# Mutating a nanobody against a response regulator receiver domain

The nanobody covers a largely hydrophobic surface of a response regulator receiver domain, where a β-strand runs between a glutamate-bearing helix and the C-terminal helix. Structures and binding effects here are predictions, presumably reasonable guesses, and none has been measured.

Target: MRCLLIDDSPRYLRAARALLEREGVAVVGMAQTGEEALARVAELRPDVTLVDINLSGESGFDLARRLTSGQHHDGRPQVILISSHSADDFEDLIESSPAAGFLDKSNLSAAAIASLVGAD

Starting nanobody: EVQLQASGGGFVQPGGSLRLSCAASGSGVYIKGVGWFRQAPGKEREFVSAIRLHGSGDSYYADSVKGRFTISRDNSKNTVYLQMNSLRAEDTATYYCAPVAPIERPNEYNYWGQGTQVTVSS

Modelled complex:
């Protein structure tokens, strides 16, 4: 599984990458902004993209919509929303989002990702 | 660790019934829907049924199972059920449950895990 991480915290990105790589997930790239994320998805074509809902300058819900609005036949990227806050705070936004689901950052794991999008 | 685990398969005569269970374990994961899929030997995996876990709990069925199978959820147990009635030989397959979003367009990459075998035979 090839994963792209989107968060505006470099410290979180490094910690999340280390955790996921220990569990056998290939973190193929990272981005801190929506524009960078769109470019990285086009370049790297990840299996899954994790998007923090609290991004500087843009909502992660809006970014998820932008990331999934493209071509279906070119390996439509699966998006998982992540946050340090509970899903209960965002249920309506999560349900109306094209994202595959939502993860609490404190429970991030390879198994949690696979529970939402599957693994090869 | 969060996983969807299918169980409840078995041997049954034609016309009989079985109830399959799909239990989710773990925390911090928001799953939008659960789908049932099946695969018989030498055939492609096919969609059976799906249900939303939140809101109104809308459900969808493949034409081949409408009127015979009923999908349901028990959110207090984080479990989805597939009640299979009026079983036929062609329902013989390994059954899998998996996350789906949206439930009318299942994900291409699903963790399928161990399935549960359903065998309908005299």
């Amino acid at each position: 599984m090839r994963c792209l991480l989107i968060d505006d915290s470099p410290r979180y990105l490094r910690a999340a990458r280390a955790l996921l790589e220990r569990e056998g997930v290939a973190v193929v790239g990272m981005a801190q902004t929506g524009e960078e994320a769109l470019a990285r998805v086009a370049e790297l074509r990840p299996d899954v993209t994790l998007v923090d809902i609290n991004l500087s300058g843009e909502s992660g819900f809006d970014l998820a919509r932008r990331l999934t609005s493209g071509q279906h036949h070119d390996g439509r990227p699966q998006v998982i929303l992540i946050s340090s806050h509970s899903a209960d705070d965002f249920e309506d936004l999560i349900e109306s989002s094209p994202a595959a689901g939502f993860l609490d950052k404190s429970n991030l794991s390879a198994a949690a990702i696979a529970s939402l999008v599957g693994a090869d | 660790e969060v996983q969807l685990q299918a169980s409840g398969g078995g041997f049954v005569q034609p016309g009989g019934s079985l109830r399959l269970s799909c239990a989710a374990s773990g925390s911090g994961v928001y799953i939008k829907g659960v789908g049932w899929f099946r695969q018989a030997p030498g055939k492609e995996r096919e969609f059976v049924s799906a249900i939303r876990l939140h809101g109104s709990g809308d459900s969808y069925y493949a034409d081949s199972v409408k009127g015979r199978f009923t999908i349901s959820r028990d959110n207090s147990k984080n479990t989805v059920y597939l009640q299979m009635n009026s079983l036929r030989a062609e329902d013989t397959a390994t059954y899998y449950c998996a996350p789906v979003a949206p439930i009318e367009r299942p994900n291409e990459y699903n963790y399928w895990g161990q399935g549960t075998q359903v065998t309908v035979s005299s």

Numbering is sequential along each chain, with no antibody scheme. Every mutation is in the nanobody, and each round is compared with the template, the best design so far.

1. Tyr30Met, in CDR1, is predicted to impair binding severely. Tyr30 lies against target Ala87, Glu91, Ile94, Glu95 and Phe102, hydrogen-bonds to Glu95 and pairs its backbone with Phe102. Methionine is hydrophobic but lacks the ring and hydroxyl, which may explain why the variant cannot be placed reliably.

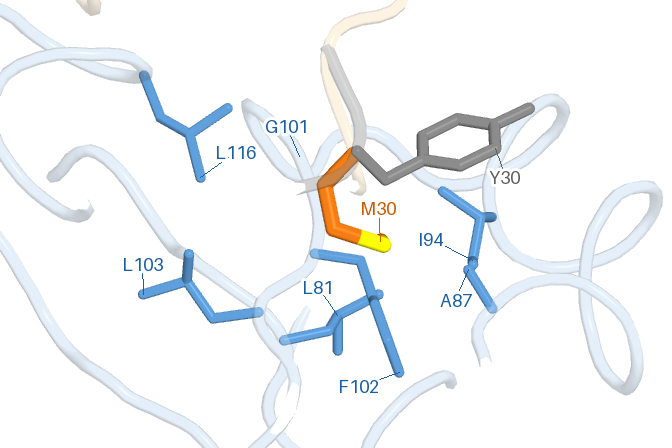
Tyr30Met laid onto the earlier pose near target Ile94 and Phe102, with the old side chain gray, the new one orange and target residues blue. Only one of the repeated predictions is pictured each time, with dashes for its possible hydrogen bonds; the text goes by what most predictions agree on, which may be fewer bonds.

2. Ser27Arg leaves predicted binding about the same. Either side chain only grazes target Asn107, so this CDR1 position seems too peripheral for added length and charge to matter.

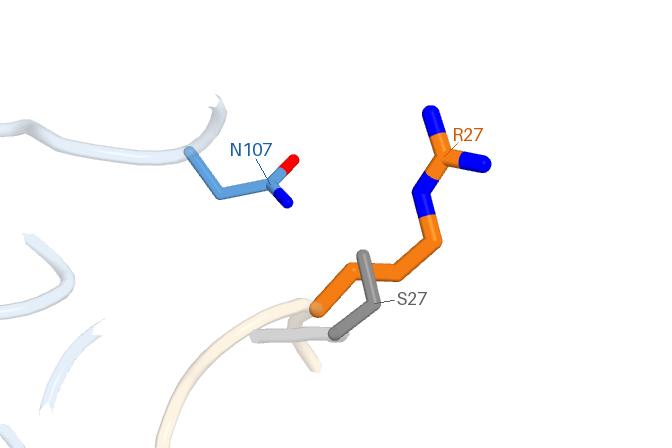
Ser27Arg beside target Asn107.

3. Pro102Asn, in CDR3, is predicted to improve binding and becomes the template. Neither residue touches the target steadily, but nanobody Val29 gains contact with target Ser115, and Tyr109 gains hydrogen bonds to the backbone of target Ala114 and Gly118. Nanobody Gly28 loses its backbone bond to target Asp104. Removing the rigid proline may let the loop settle differently.

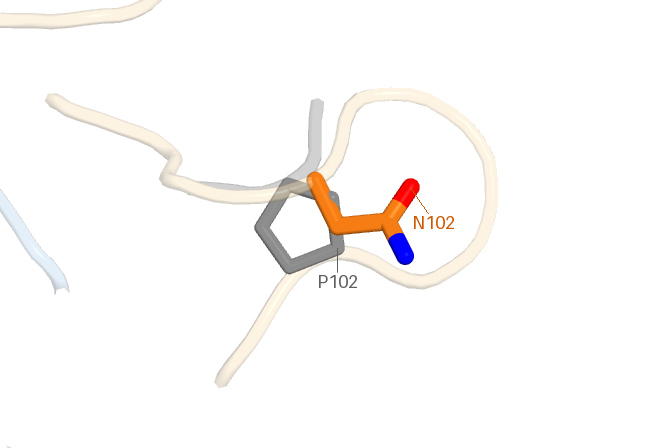
Pro102Asn, with no target residue close enough to draw.

4. With Ala101Leu/Tyr109Ser, the prediction is sharply impaired binding. Leucine still meets target Ala100, but serine gives up the tyrosine's contacts with the target's C-terminal stretch, from Ala114 to Gly118. Either that loss or crowding by leucine could be responsible.

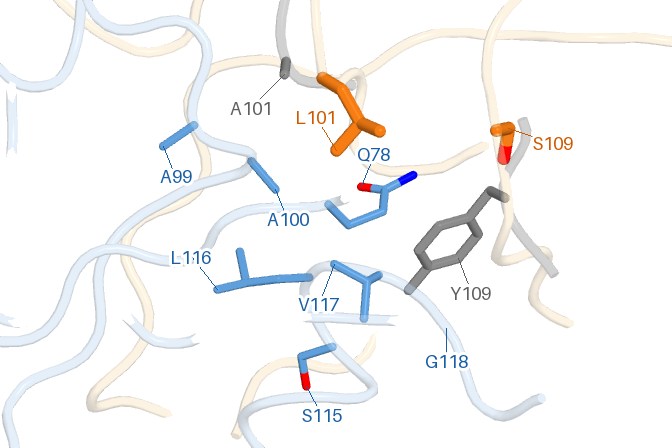
Ala101Leu/Tyr109Ser near target Ala100 and Ser115 to Gly118.

5. Pro99Ser/Tyr109Gly/Asn110Phe/Tyr111Arg makes little difference to predicted binding. In CDR3, Ser99 meets target Leu116, Phe110 trades a hydrogen bond to target Asp120 for contact with Val117, and Arg111 stays against target Gly118. Gly109 makes no steady contact, so the tyrosine appears dispensable, at least when its neighbors change too.

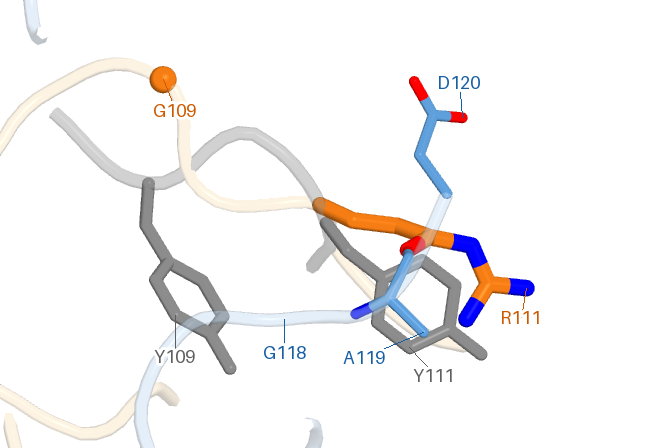
Tyr109Gly and Tyr111Arg near target Gly118, Ala119 and Asp120, with the old binder laid onto the new pose.

6. Gly28Lys/Val29Ile/Tyr30Arg/Tyr109Met is expected to impair binding greatly, and no dependable arrangement emerges. In the template, Val29 nestles among target Leu103, Ala112, Ser115 and Leu116. Losing neighboring Tyr30 is a plausible cause, given round 1, but the mutations cannot be separated.

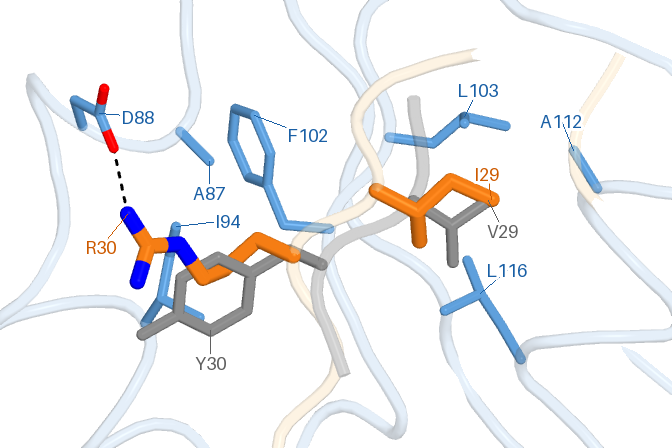
Val29Ile and Tyr30Arg near target Ile94, Phe102, Leu103 and Leu116.

7. Val29Glu is predicted to impair binding. Glutamate still reaches target Leu103, Ala112 and Leu116, though no longer Ser115, and some CDR3 contacts also lapse. This hydrophobic patch probably compensates poorly for stripping water from a carboxylate.

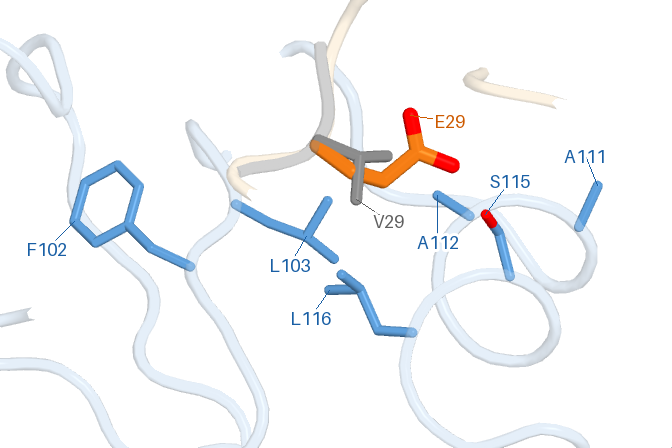
Val29Glu among target Leu103, Ala112, Ser115 and Leu116.

8. For Gly33Ala/Val34Ala/Leu53Ala/His54Arg, binding is predicted to be badly impaired, and the complex becomes uncertain. Of these residues, only His54 in CDR2 had steady contacts, hydrogen-bonding to target Glu91 and touching Glu95. Arginine would seem to suit those acids, so its bulk, or a disturbance of loop support by the other mutations, may be at fault.

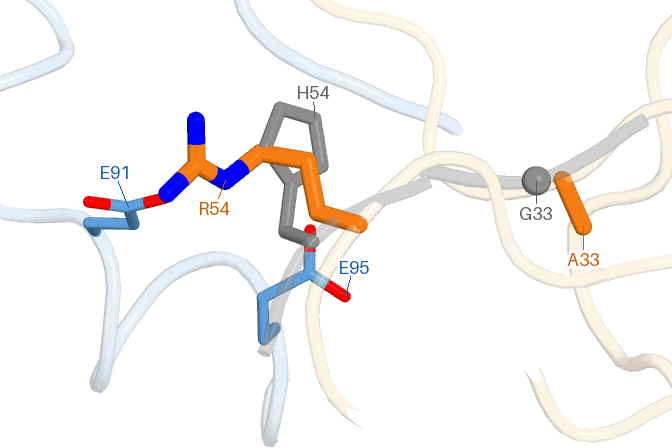
His54Arg and Gly33Ala, with target Glu91 and Glu95.

9. Predicted binding is impaired by Val29Phe/Ile31Leu/Tyr109Arg/Tyr111Phe. Phe29 keeps target Ser115 and Leu116 but loses Leu103 and Ala112, as though too large to sit where valine did. Leu31 meets target Leu116, while Phe111 only skims the target's tail. Arg109 brings positive charge close to target Arg76, another possible cost.

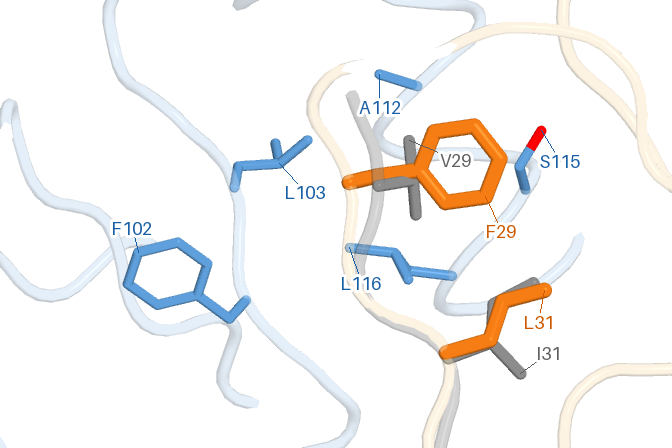
Val29Phe and Ile31Leu near target Leu103, Ala112, Ser115 and Leu116.

10. Ala101Ser has no clear effect on predicted binding. Serine is nearly as small as alanine and keeps the contact with target Ala100. Nanobody Tyr109 loses its hydrogen bonds to target Ala114 and Gly118, which suggests that they contribute little.

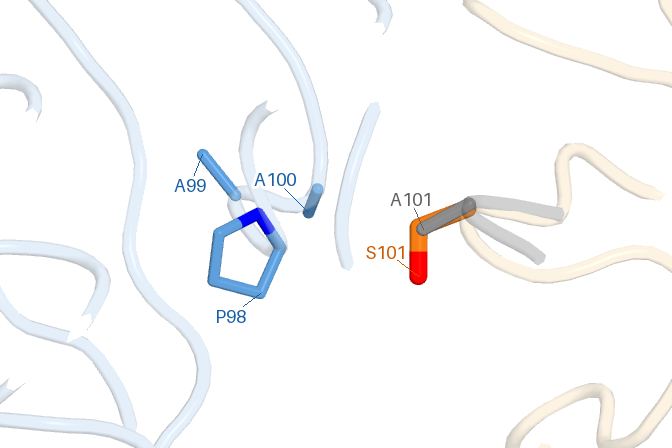
Ala101Ser beside target Pro98, Ala99 and Ala100.

11. Tyr30Leu is predicted to impair binding heavily, leaving the nanobody's position unresolved. Leucine could in principle suit target Ile94 and Phe102, but it is shorter than tyrosine and its side chain cannot hydrogen-bond to Glu95. Hydrophobicity alone seems insufficient.

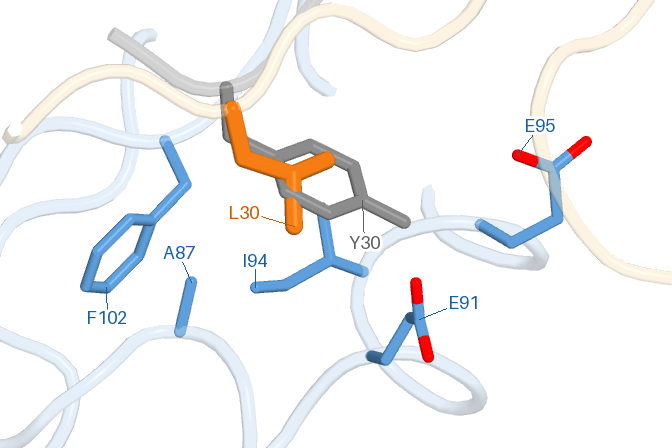
Tyr30Leu near target Ala87, Ile94, Glu95 and Phe102.

12. Tyr30Lys brings a large predicted impairment of binding, again without a trustworthy complex. Lysine might pair with target Glu91 or Glu95, but its thin, flexible chain is probably a poor substitute for a ring against Ile94 and Phe102.

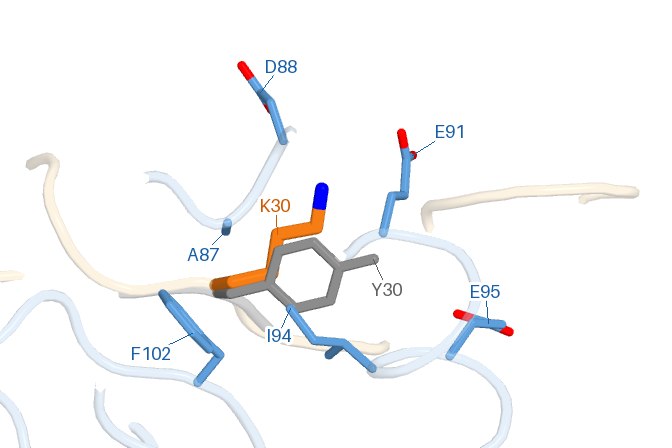
Tyr30Lys near target Glu91, Ile94, Glu95 and Phe102.

13. Arg52Lys/Glu108Tyr is predicted to improve binding, and both mutations join the template. Neither the CDR2 position nor the CDR3 position contacts the target steadily, before or after, and nanobody Tyr109 loses its hold on target Ala114 and Gly118. The contacts do not explain this gain.

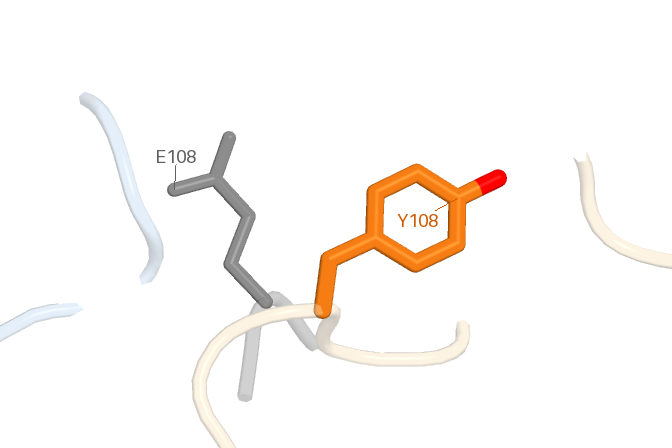
Glu108Tyr, with no target residue within drawing range.

14. Under Glu104Arg/Tyr109Lys, predicted binding is essentially unchanged, so the template stays. Nanobody position 104 remains out of contact. Tyr109 had come to rest against target Asp74, and lysine gives that up without a steady replacement, at little apparent cost.

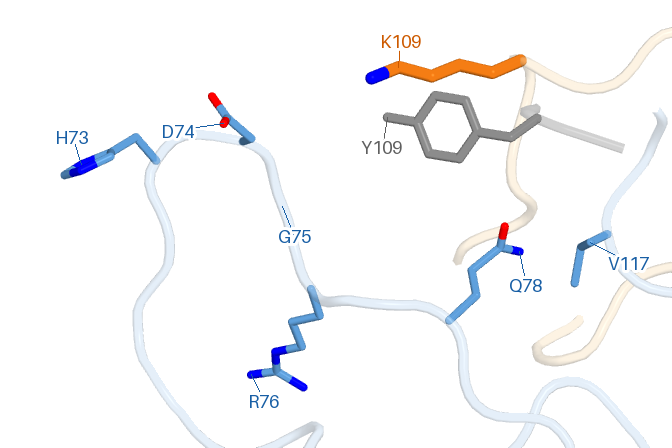
Tyr109Lys near target Asp74, Arg76 and Val117.

15. Gly28Leu/Ile31Pro/Lys32Ile/Ala101Leu is predicted to impair binding drastically, and no convincing placement is found. Lys32 had hydrogen-bonded to the backbone of target Ile94, Ser97 and Ala99, where the helix gives way to a loop. An amine suits such exposed carbonyls, and isoleucine has none to offer. Proline could also distort CDR1, and the leucines could crowd the interface, so the cause stays open.

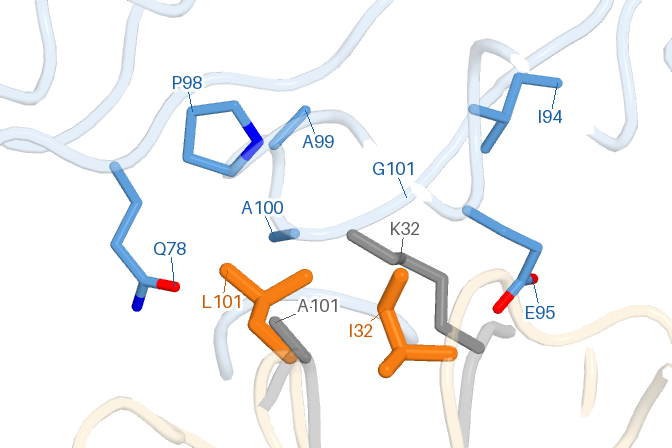
Lys32Ile and Ala101Leu laid onto the earlier pose near target Ile94, Glu95, Ala99 and Ala100.

16. Leu53Ala/Glu104Arg/Tyr109Lys/Tyr111Phe is predicted to improve binding and gives the new template. Lys109 just brushes target Arg76 and Val117, and the other mutated residues have no steady contact. Instead, nanobody Asn107 now hydrogen-bonds to the backbone of target Ala100 and Leu116, and Tyr108 meets target Val117, suggesting that CDR3 has reseated. Since Glu104Arg/Tyr109Lys was neutral in round 14, the gain seems to need Leu53Ala, Tyr111Phe or both.

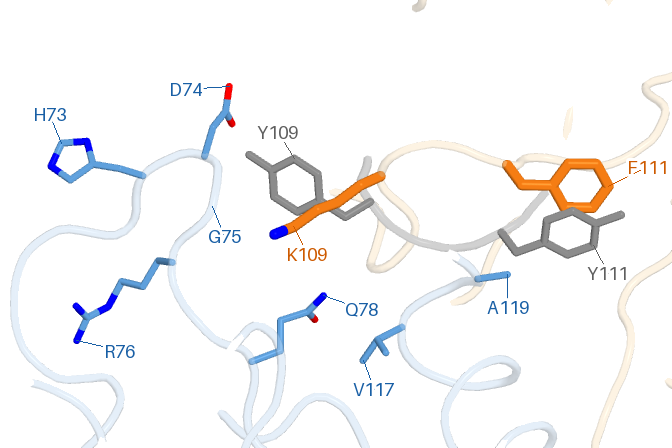
Tyr109Lys and Tyr111Phe near target Arg76, Val117 and Ala119.

17. Tyr30His is expected to impair binding severely, with no reliable fit to the target. Histidine is aromatic and can hydrogen-bond, but its smaller, more polar ring probably cannot both cover target Ile94 and Phe102 and reach Glu95.

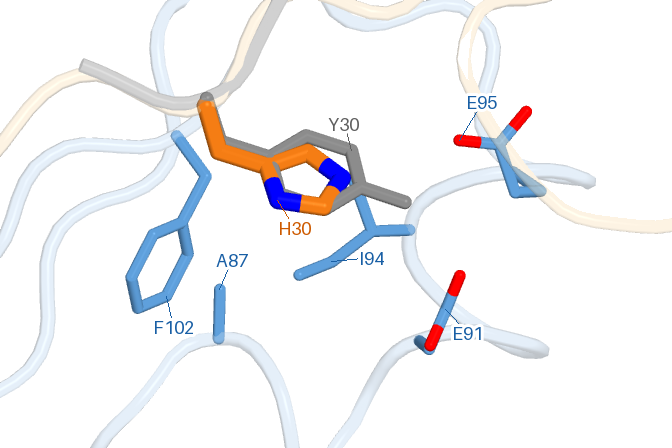
Tyr30His near target Ala87, Ile94, Glu95 and Phe102.

18. Val29Ser/Tyr30Trp/Arg105Pro/Lys109Gly is predicted to impair binding greatly, leaving the binding mode undetermined. Serine offers less hydrophobic surface to target Leu103 and Leu116, and tryptophan may be the wrong shape for tyrosine's site. The CDR3 residues had little or no contact, though proline and glycine could alter the loop. No single cause is isolated.

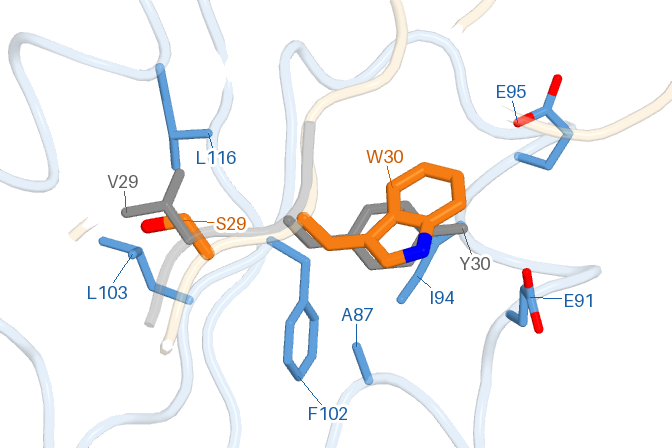
Val29Ser and Tyr30Trp near target Ile94, Phe102, Leu103 and Leu116.

The best design is the template from round 16, carrying Arg52Lys/Leu53Ala/Pro102Asn/Glu104Arg/Glu108Tyr/Tyr109Lys/Tyr111Phe. It is predicted to bind far better than the starting nanobody, with moderate confidence in the modelled interface.

Final nanobody: EVQLQASGGGFVQPGGSLRLSCAASGSGVYIKGVGWFRQAPGKEREFVSAIKAHGSGDSYYADSVKGRFTISRDNSKNTVYLQMNSLRAEDTATYYCAPVANIRRPNYKNFWGQGTQVTVSS

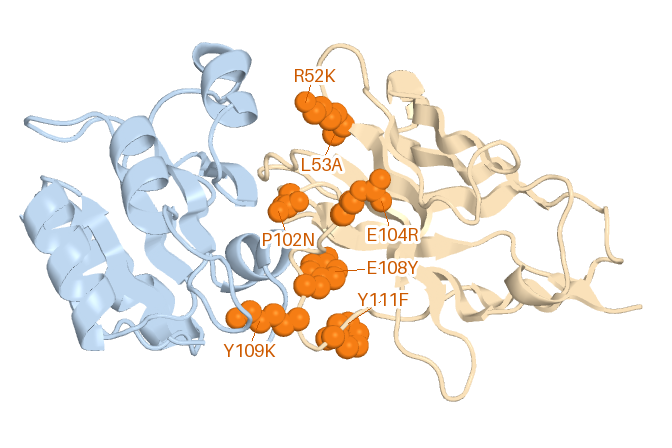
The whole final complex, with the target pale blue, the nanobody pale orange and side chains that differ from the start as orange spheres.

The predictions favor keeping the core of CDR1. Position 30 wants tyrosine, covering target Ile94 and Phe102 and hydrogen-bonding to Glu95; methionine, leucine, lysine and histidine each fare much worse. Position 29 appears to want a compact hydrophobic residue such as valine against target Leu103, Ala112 and Leu116. Lys32 supplies an amine for the target backbone at Ile94, Ser97 and Ala99, although it is never mutated alone.

In CDR3, the predictions favor a small residue at 101 against target Ala100, polar Asn107 facing the target backbone, and aromatic Tyr108 against target Val117 and Gly118. Position 109 is more forgiving, and the gains come from mutations with little direct contact, perhaps through loop shape. The changes to avoid are replacing Tyr30, putting an acid at 29 and, less certainly, adding bulk at 29 or 101 or removing the amine at 32.